The starting design was a nanobody with no well-defined predicted position on its target, an archaeal DUF3227 domain-containing protein.

Target sequence: MGENKILIRTVIEILGSPKEHVEETMKLVINRAKENFKLLSEKTYKSEEVQGMWSTFAELEISFKDMEQLIIFCFEFMPSSIEVIEPVSFNLKCTDISNTLNDLLAKLHRYDMVVKNLTAENVILKRKQNQ

Starting nanobody: EVQLQASGGGLVQPGGSLRLSCAASGINLHYTIMSWYRQAPGKQREVVATIYASGITDYQDSVEGRFTISRDMAKNTVYLQMNSLKPEDTAVYFCNAKDIRDDGVQYWGQGTQVTVSS

Co-folded model of the target and the binder:
Amino acid sequence: MGENKILIRTVIEILGSPKEHVEETMKLVINRAKENFKLLSEKTYKSEEVQGMWSTFAELEISFKDMEQLIIFCFEFMPSSIEVIEPVSFNLKCTDISNTLNDLLAKLHRYDMVVKNLTAENVILKRKQNQ
Amino acid sequence: EVQLQASGGGLVQPGGSLRLSCAASGINLHYTIMSWYRQAPGKQREVVATIYASGITDYQDSVEGRFTISRDMAKNTVYLQMNSLKPEDTAVYFCNAKDIRDDGVQYWGQGTQVTVSS
């Protein structure tokens, strides 16, 4: 019978410097999204600057075949926001909820490890600069 | 119609704390860069703290570690928690919104006075 498709609106923000790098990065991100997911629409906004940091936004509408694909998108693209347009509700198995949460926790632990390692490296580099 | 209403200023002793609020209407924080600016007498207005749509924050060097910008998306409100206040923090504080969907048009709230003195 018919598949339950998930339609979302999402915002991706790229921050950085200089302006040209940020804008090129957004183009690459949107192209990667087009290659891996069904984009129904895209809109890129003018880059804005505050104190030397540039911000550019893209607003995407994407159709996913299931929740698993939506979760893959979120982990790979790290959007700043997600709005589920359709469907109004889901039925999920408890094991699917557990698996999703465990995948999220694994990702968070990896980022925490990276942050700790980079912090330690930064301390070492600053000591070398001061010597 | 976009309206930003800043509040929470006052008189405080050095080392004290204040929390400023900026209630926003007519804008969507998911598409908005929000900042706090301040202007001391005889000086130019300067950016103090910024929160981007993603939730990433940035601070002026002189306030980093003492001030925290945050937001409540449900209340459409941005905050500035100011700790360890110094006399040089005395200024009128303004909230600012850059609306990305409106070609970066800036909106300003009315100022709220912060005075740090013994």
């Amino acid at each position: 019978m018919g598949e339950n498709k998930i339609l979302i609106r999402t915002v991706i923000e790229i921050l950085g410097s200089p302006k040209e790098h940020v804008e090129e990065t957004m183009k690459l991100v949107i192209n990667r999204a087009k290659e891996n997911f069904k984009l129904l629409s895209e809109k890129t906004y003018k880059s804005e600057e505050v104190q030397g940091m540039w911000s550019t936004f893209a607003e995407l509408e994407i159709s996913f075949k299931d929740m698993e694909q939506l979760i893959i998108f979120c982990f790979e693209f790290m959007p700043s926001s997600i709005e589920v347009i359709e469907p109004v509700s889901f039925n999920l198995k408890c094991t699917d909820i557990s698996n999703t949460l465990n995948d999220l926790l694994a990702k968070l632990h990896r980022y925490d490890m990276v942050v700790k390692n980079l912090t330690a490296e930064n301390v070492i580099l600053k000591r070398k600069q001061n010597q | 119609e976009v309206q930003l209403q800043a509040s929470g200023g006052g008189l405080v002793q050095p080392g004290g704390s204040l929390r400023l609020s900026c209630a926003a209407s007519g804008i969507n924080l998911h598409y908005t860069i929000m900042s706090w600016y301040r202007q001391a007498p005889g000086k130019q207005r300067e950016v103090v703290a910024t929160i981007y749509a993603s939730g990433i924050t940035d601070y002026q060097d002189s306030v980093e570690g003492r001030f925290t910008i945050s937001r409540d998306m449900a209340k459409n409100t941005v905050y500035l928690q100011m700790n360890s206040l110094k006399p040089e923090d005395t200024a009128v504080y303004f909230c600012n919104a850059k609306d990305i969907r409106d070609d970066g048009v800036q909106y300003w709230g009315q100022g709220t006075q912060v005075t740090v003195s013994s």

All structures and binding effects described here were predicted, not measured. Residues are numbered sequentially along each chain, without an antibody scheme, and every mutation was made in the binder.

## Variant 1: position 101

Mutating arginine 101 to tyrosine in CDR3 gave a variant that underperformed the start in silico. A flexible positive side chain became a neutral aromatic one, but neither design could be placed reliably, so no contact explained the decline. The start remained the running best.

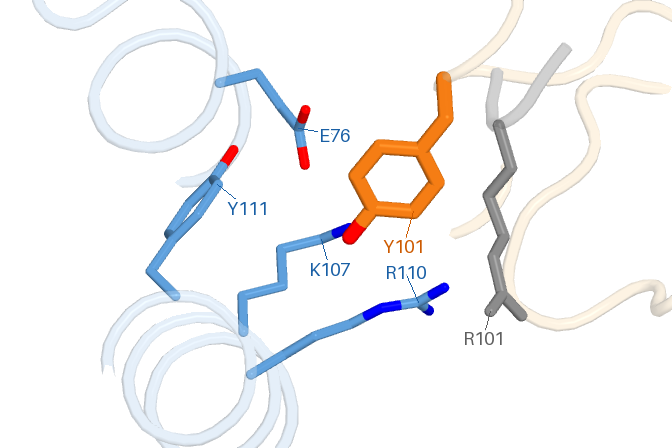
Arginine 101 (old, gray) to tyrosine (new, orange), with the old binder laid onto the new pose and target Glu76, Lys107, Arg110 and Tyr111 in blue. In every panel, a dashed line is a polar contact in that particular model; some don't hold up in repeat predictions, and the text doesn't count them.

## Variant 2: positions 50 and 104

Threonine 50 to isoleucine in CDR2, paired with glycine 104 to aspartate in CDR3, underperformed in silico and was dropped. The pair removed a hydroxyl and put a charge at a flexible loop position. Placement stayed uncertain, leaving the cause unknown.

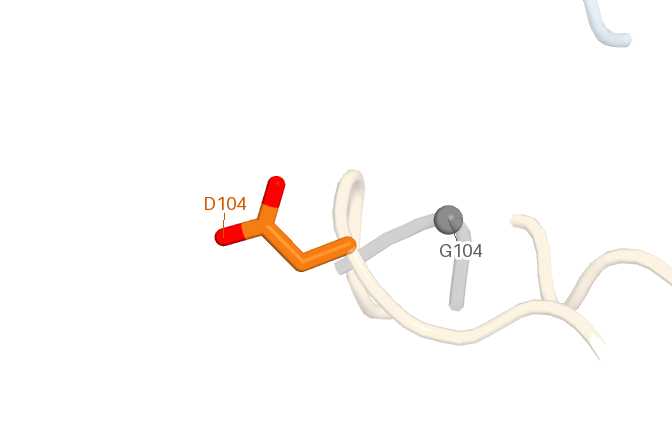
Glycine 104 to aspartate, with the old binder laid onto the new pose and no target residue close enough to draw.

## Variant 3: position 56

Isoleucine 56 to phenylalanine in CDR2 outperformed the start in silico and became the running best. The nanobody now adopted a defined position against the target's strands, with Phe56 resting on target Leu15. The broad ring probably covered this hydrophobic side chain better than the shorter, branched isoleucine could.

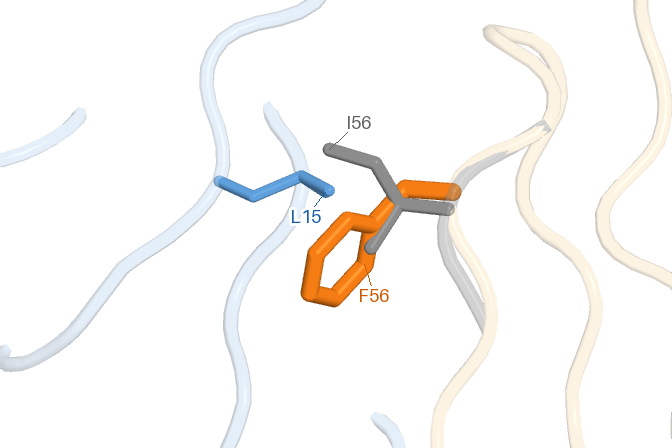
Isoleucine 56 to phenylalanine, beside target Leu15.

## Variant 4: positions 31 and 33

With tyrosine 31 to leucine and isoleucine 33 to valine, both in CDR1, the design greatly underperformed the running best in silico. Tyr31 had lain against target Val11, Phe57 and Glu59 and hydrogen-bonded to that glutamate, while Ile33 only grazed the target. The variant had no dependable pose and was discarded. Losing the ring and hydroxyl was a plausible cause, though the valine may have contributed.

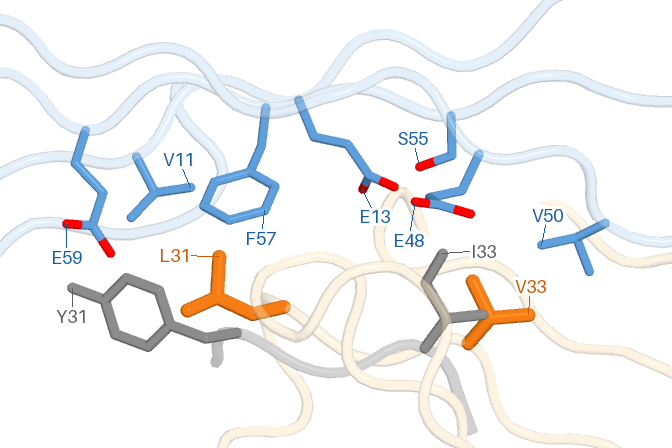
Tyrosine 31 to leucine and isoleucine 33 to valine, near target Val11, Val50, Phe57 and Glu59.

## Variant 5: position 101

Arginine 101 to histidine underperformed by a wide margin in silico, so arginine stayed. Arg101 had leaned on target Tyr45, and without it the binder's placement became uncertain. Arginine's long chain and flat, charged tip suit an aromatic neighbour, and histidine may have lacked the reach or charge.

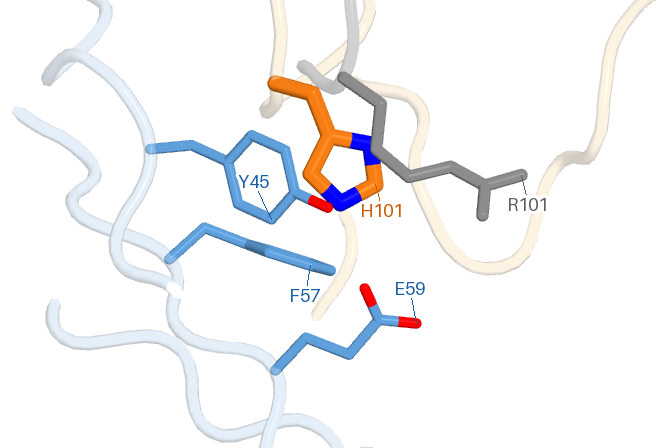
Arginine 101 to histidine, overlaid on the earlier pose with target Tyr45, Phe57 and Glu59.

## Variant 6: positions 52 and 104

Combining tyrosine 52 to phenylalanine with glycine 104 to arginine produced a variant that underperformed heavily in silico and was rejected. In CDR2, Tyr52 had contacted target Leu15, Met53 and Ser55, while the Gly104 backbone hydrogen-bonded to target Glu48. No clear pose survived. A bulky arginine might have distorted that backbone contact, but the paired mutations could not be judged separately.

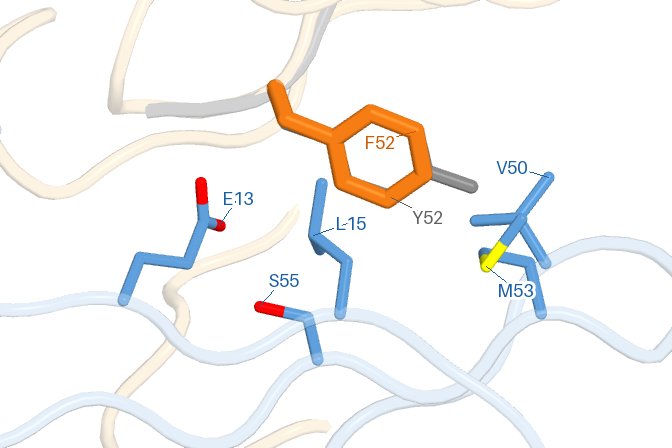
Tyrosine 52 to phenylalanine, overlaid on the earlier pose with target Glu13, Leu15, Val50, Met53 and Ser55.

## Variant 7: positions 53 and 56

Alanine 53 to leucine, together with phenylalanine 56 to isoleucine, strongly underperformed in silico and was set aside. Ala53 had fitted against target Phe57, its backbone hydrogen-bonded to target Glu13. Leucine may have crowded this spot, while the reversion removed the ring that covered target Leu15. Either could explain why the binder lost its defined position.

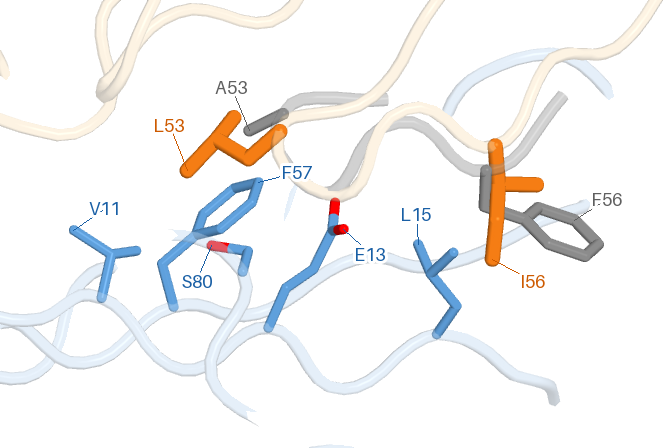
Alanine 53 to leucine and phenylalanine 56 to isoleucine, near target Glu13, Leu15 and Phe57.

## Variant 8: positions 31 and 103

The variant carrying tyrosine 31 to phenylalanine and aspartate 103 to glutamine underperformed severely in silico. Phenylalanine kept the ring but lacked the hydroxyl that had bonded to target Glu59. Asp103 had only brushed target Lys46 and Glu48, so the hydroxyl seemed the likelier loss, although it was not tested alone. Placement became unreliable, and neither mutation was kept.

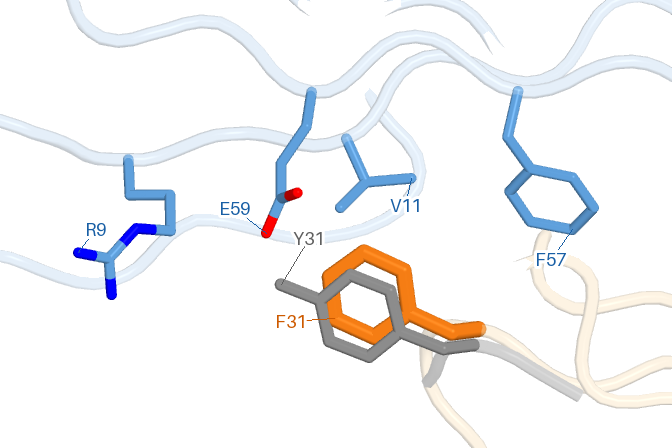
Tyrosine 31 to phenylalanine, with target Arg9, Val11, Phe57 and Glu59.

## Variant 9: positions 31 and 53

Tyrosine 31 to threonine plus alanine 53 to arginine greatly underperformed the running best in silico. Threonine was probably too short to span target Val11, Phe57 and Glu59, and arginine possibly too large for alanine's place beside target Phe57. The variant lacked a settled pose and was dropped, with each mutation's share unresolved.

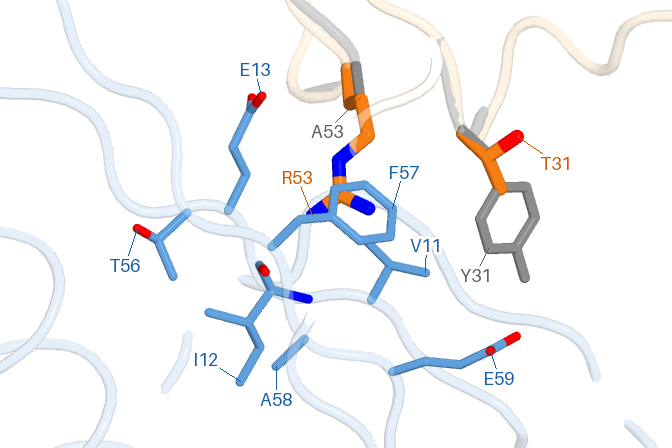
Tyrosine 31 to threonine and alanine 53 to arginine, overlaid on the earlier pose near target Val11, Glu13, Phe57 and Glu59.

## Variant 10: position 58

Changing aspartate 58 to leucine in CDR2 let the design outperform the running best in silico and take its place. Aspartate had scarcely reached target Met53, whereas leucine packed against it. Elsewhere, binder Ile33 gained contact with target Val50, binder Thr50 hydrogen-bonded to target Gln51, and Tyr52 bonded to the backbone of target Val50. Removing a charge beside the nonpolar methionine may have let this whole region sit closer.

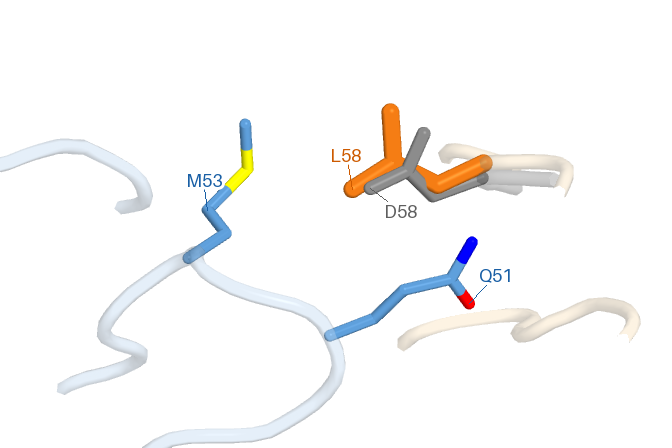
Aspartate 58 to leucine, beside target Gln51 and Met53.

## Variant 11: position 58

Leucine 58 to isoleucine roughly matched the running best in silico. Isoleucine kept the contact with target Met53 and added one with target Gln51, but the backbone of binder Tyr59 lost its hydrogen bond to that glutamine. Gain and loss may have cancelled, and leucine was retained.

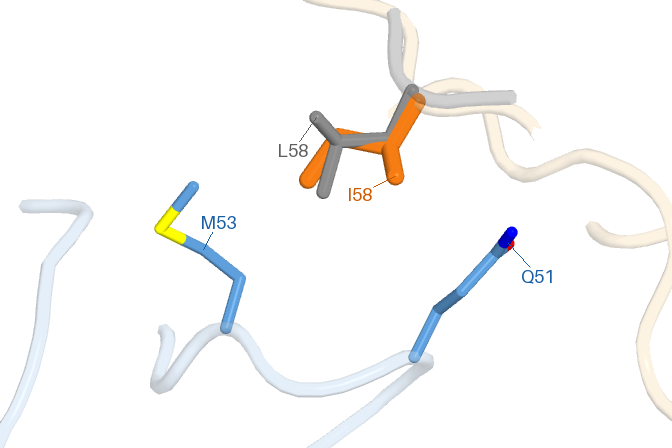
Leucine 58 to isoleucine, beside target Gln51 and Met53.

## Variant 12: position 33

On its own, isoleucine 33 to valine underperformed in silico, and isoleucine stayed. Both side chains touched target Val50, but the bond between the binder's Tyr59 backbone and target Gln51 disappeared. That bond had also gone in variant 11 without evident cost, so looser packing by the smaller valine was perhaps the better explanation.

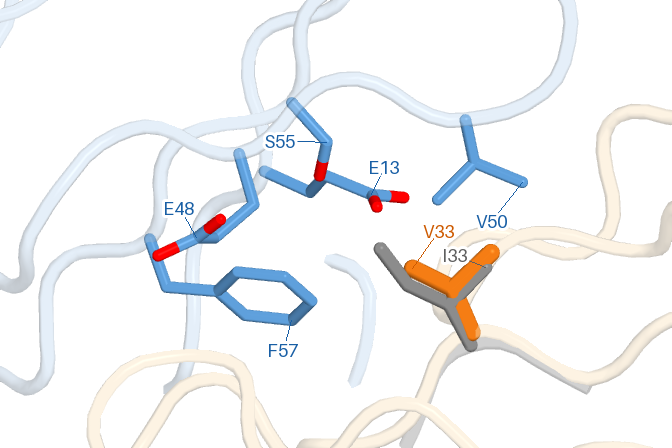
Isoleucine 33 to valine, with target Glu13, Glu48, Val50, Ser55 and Phe57.

## Variant 13: position 30

Histidine 30 to asparagine in CDR1 left performance in silico about level. Each residue rested against target Ser81, suggesting that this contact accepted a smaller polar side chain and did not need the ring. The running best kept His30.

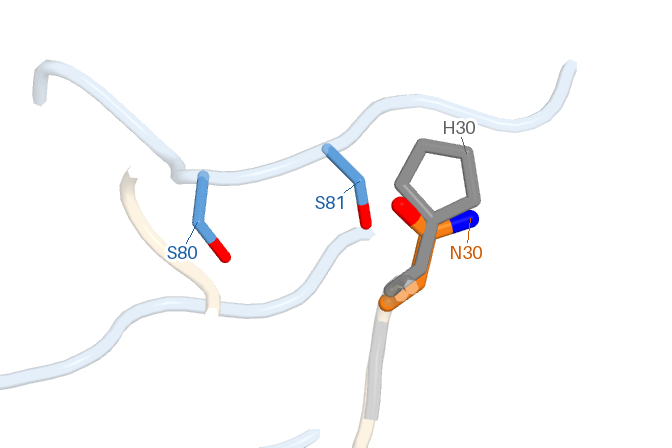
Histidine 30 to asparagine, beside target Ser80 and Ser81.

## Variant 14: position 35

After the mutation of serine 35 to histidine in CDR1, the design underperformed drastically in silico. The small serine had only skimmed target Val50, and with histidine the binder could no longer be placed with confidence. The ring may have crowded the target or the binder's own nearby residues, so serine remained.

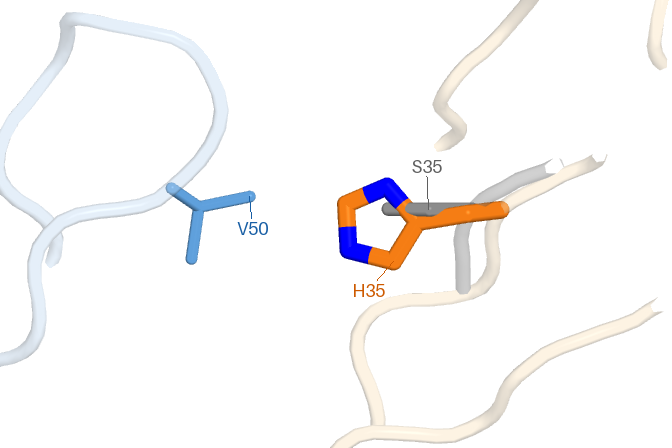
Serine 35 to histidine, near target Val50.

## Variant 15: position 58

Leucine 58 to asparagine performed about on a par with the running best in silico and was not adopted. Asparagine traded contact with target Met53 for packing against target Gln51 and a hydrogen bond to its backbone. Binder Thr50 also gained packing there, while Tyr59 lost its bond to that glutamine and Tyr52 lost touch with target Ser55. Since leucine, isoleucine and asparagine fared alike, shedding aspartate's charge probably mattered more than adding hydrophobicity.

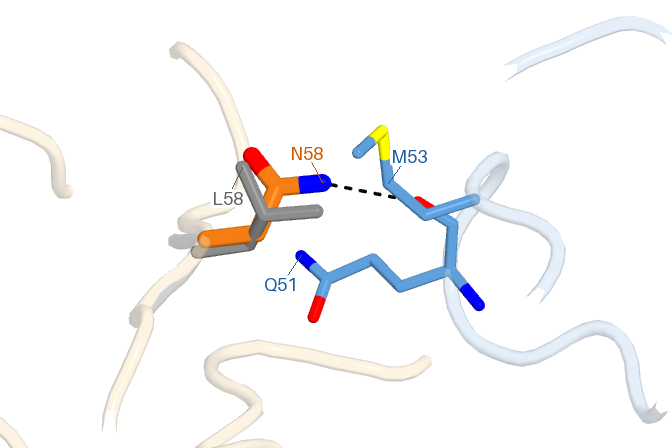
Leucine 58 to asparagine, beside target Gln51 and Met53.

## Variant 16: position 52

Tyrosine 52 to phenylalanine, this time alone, outperformed in silico and was carried forward. The ring kept its contacts with target Leu15, Met53 and Ser55 and added packing against target Glu13 and Val50. The hydroxyl's bond to the backbone of target Val50 was lost, as was that of binder Tyr59 to target Gln51. Without the hydroxyl, the ring may have nestled more fully into this largely nonpolar patch. This cast suspicion on Arg104 in variant 6, although position 58 also differed then.

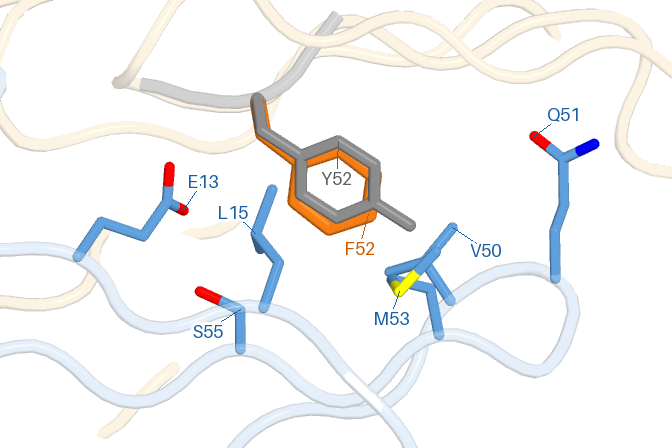
Tyrosine 52 to phenylalanine, among target Glu13, Leu15, Val50, Gln51, Met53 and Ser55.

## Variant 17: position 33

Isoleucine 33 to proline underperformed sharply in silico and was discarded. Proline still touched target Val50 and also reached target Phe57, and binder Ile100 gained contact with target Glu48, so the contacts did not explain the result. Proline restricts the backbone and lacks an amide hydrogen, which may have strained CDR1.

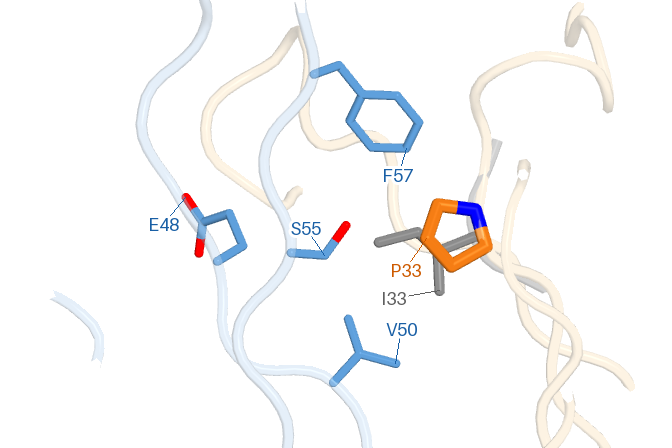
Isoleucine 33 to proline, with target Glu48, Val50, Ser55 and Phe57.

## Variant 18: positions 100 and 106

With isoleucine 100 to tyrosine and glutamine 106 to asparagine, both in CDR3, the variant outperformed the running best in silico and replaced it. Ile100 had touched target Tyr45 and Phe57. Tyrosine kept both contacts, added packing against target Glu13 and Glu48, and hydrogen-bonded to target Glu13 and Ser55. Binder Ile33 also reached target Glu48, while Lys98 lost a bond to the backbone of target Glu49.

A hydroxyl-tipped ring seemed well suited to this mixed aromatic and polar surface. Neither residue at 106 made steady contact, making Tyr100 the likelier contributor, though no variant isolated it.

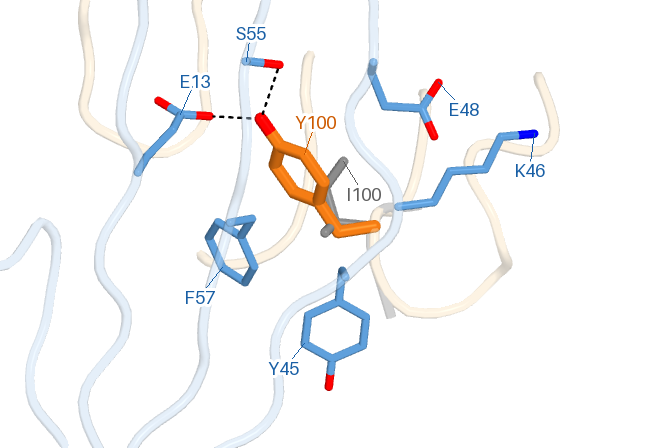
Isoleucine 100 to tyrosine, among target Glu13, Tyr45, Lys46, Glu48, Ser55 and Phe57.

## What the predictions favor

The overall best was variant 18, which far outperformed the start in silico and had a confidently predicted interface. It differed from the start by Phe52, Phe56, Leu58, Tyr100 and Asn106.

Final nanobody: EVQLQASGGGLVQPGGSLRLSCAASGINLHYTIMSWYRQAPGKQREVVATIFASGFTLYQDSVEGRFTISRDMAKNTVYLQMNSLKPEDTAVYFCNAKDYRDDGVNYWGQGTQVTVSS

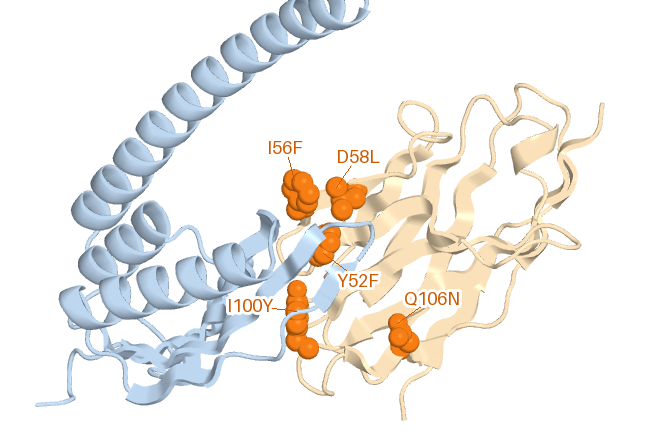
The final complex, with the target pale blue, the binder pale orange and side chains that differ from the start as orange spheres.

The predictions favor a binder that covers the target's strands with aromatic rings. Phenylalanines at binder positions 52 and 56 suit the hydrophobic patch around target Leu15 and Met53. Tyrosines at 31 and 100 suit sites where the ring meets target Phe57 and the hydroxyl can reach a glutamate, Glu59 and Glu13 respectively.

Around these rings, the models favor isoleucine at binder position 33 against target Val50, an uncharged residue at 58, and arginine at 101 against target Tyr45. Polar contacts complete the modelled interface: binder Thr50 bonds to target Gln51, Ala53 and Ser54 bond to target Glu13, and target Glu48 receives a salt bridge from Lys98 and a backbone bond from Gly104.

The predictions argue against aspartate at 58, valine or proline at 33, and histidine at 35 or 101. Less certainly, because the evidence came from paired mutations, they also favor keeping Tyr31 and avoiding bulky side chains at 53 and 104.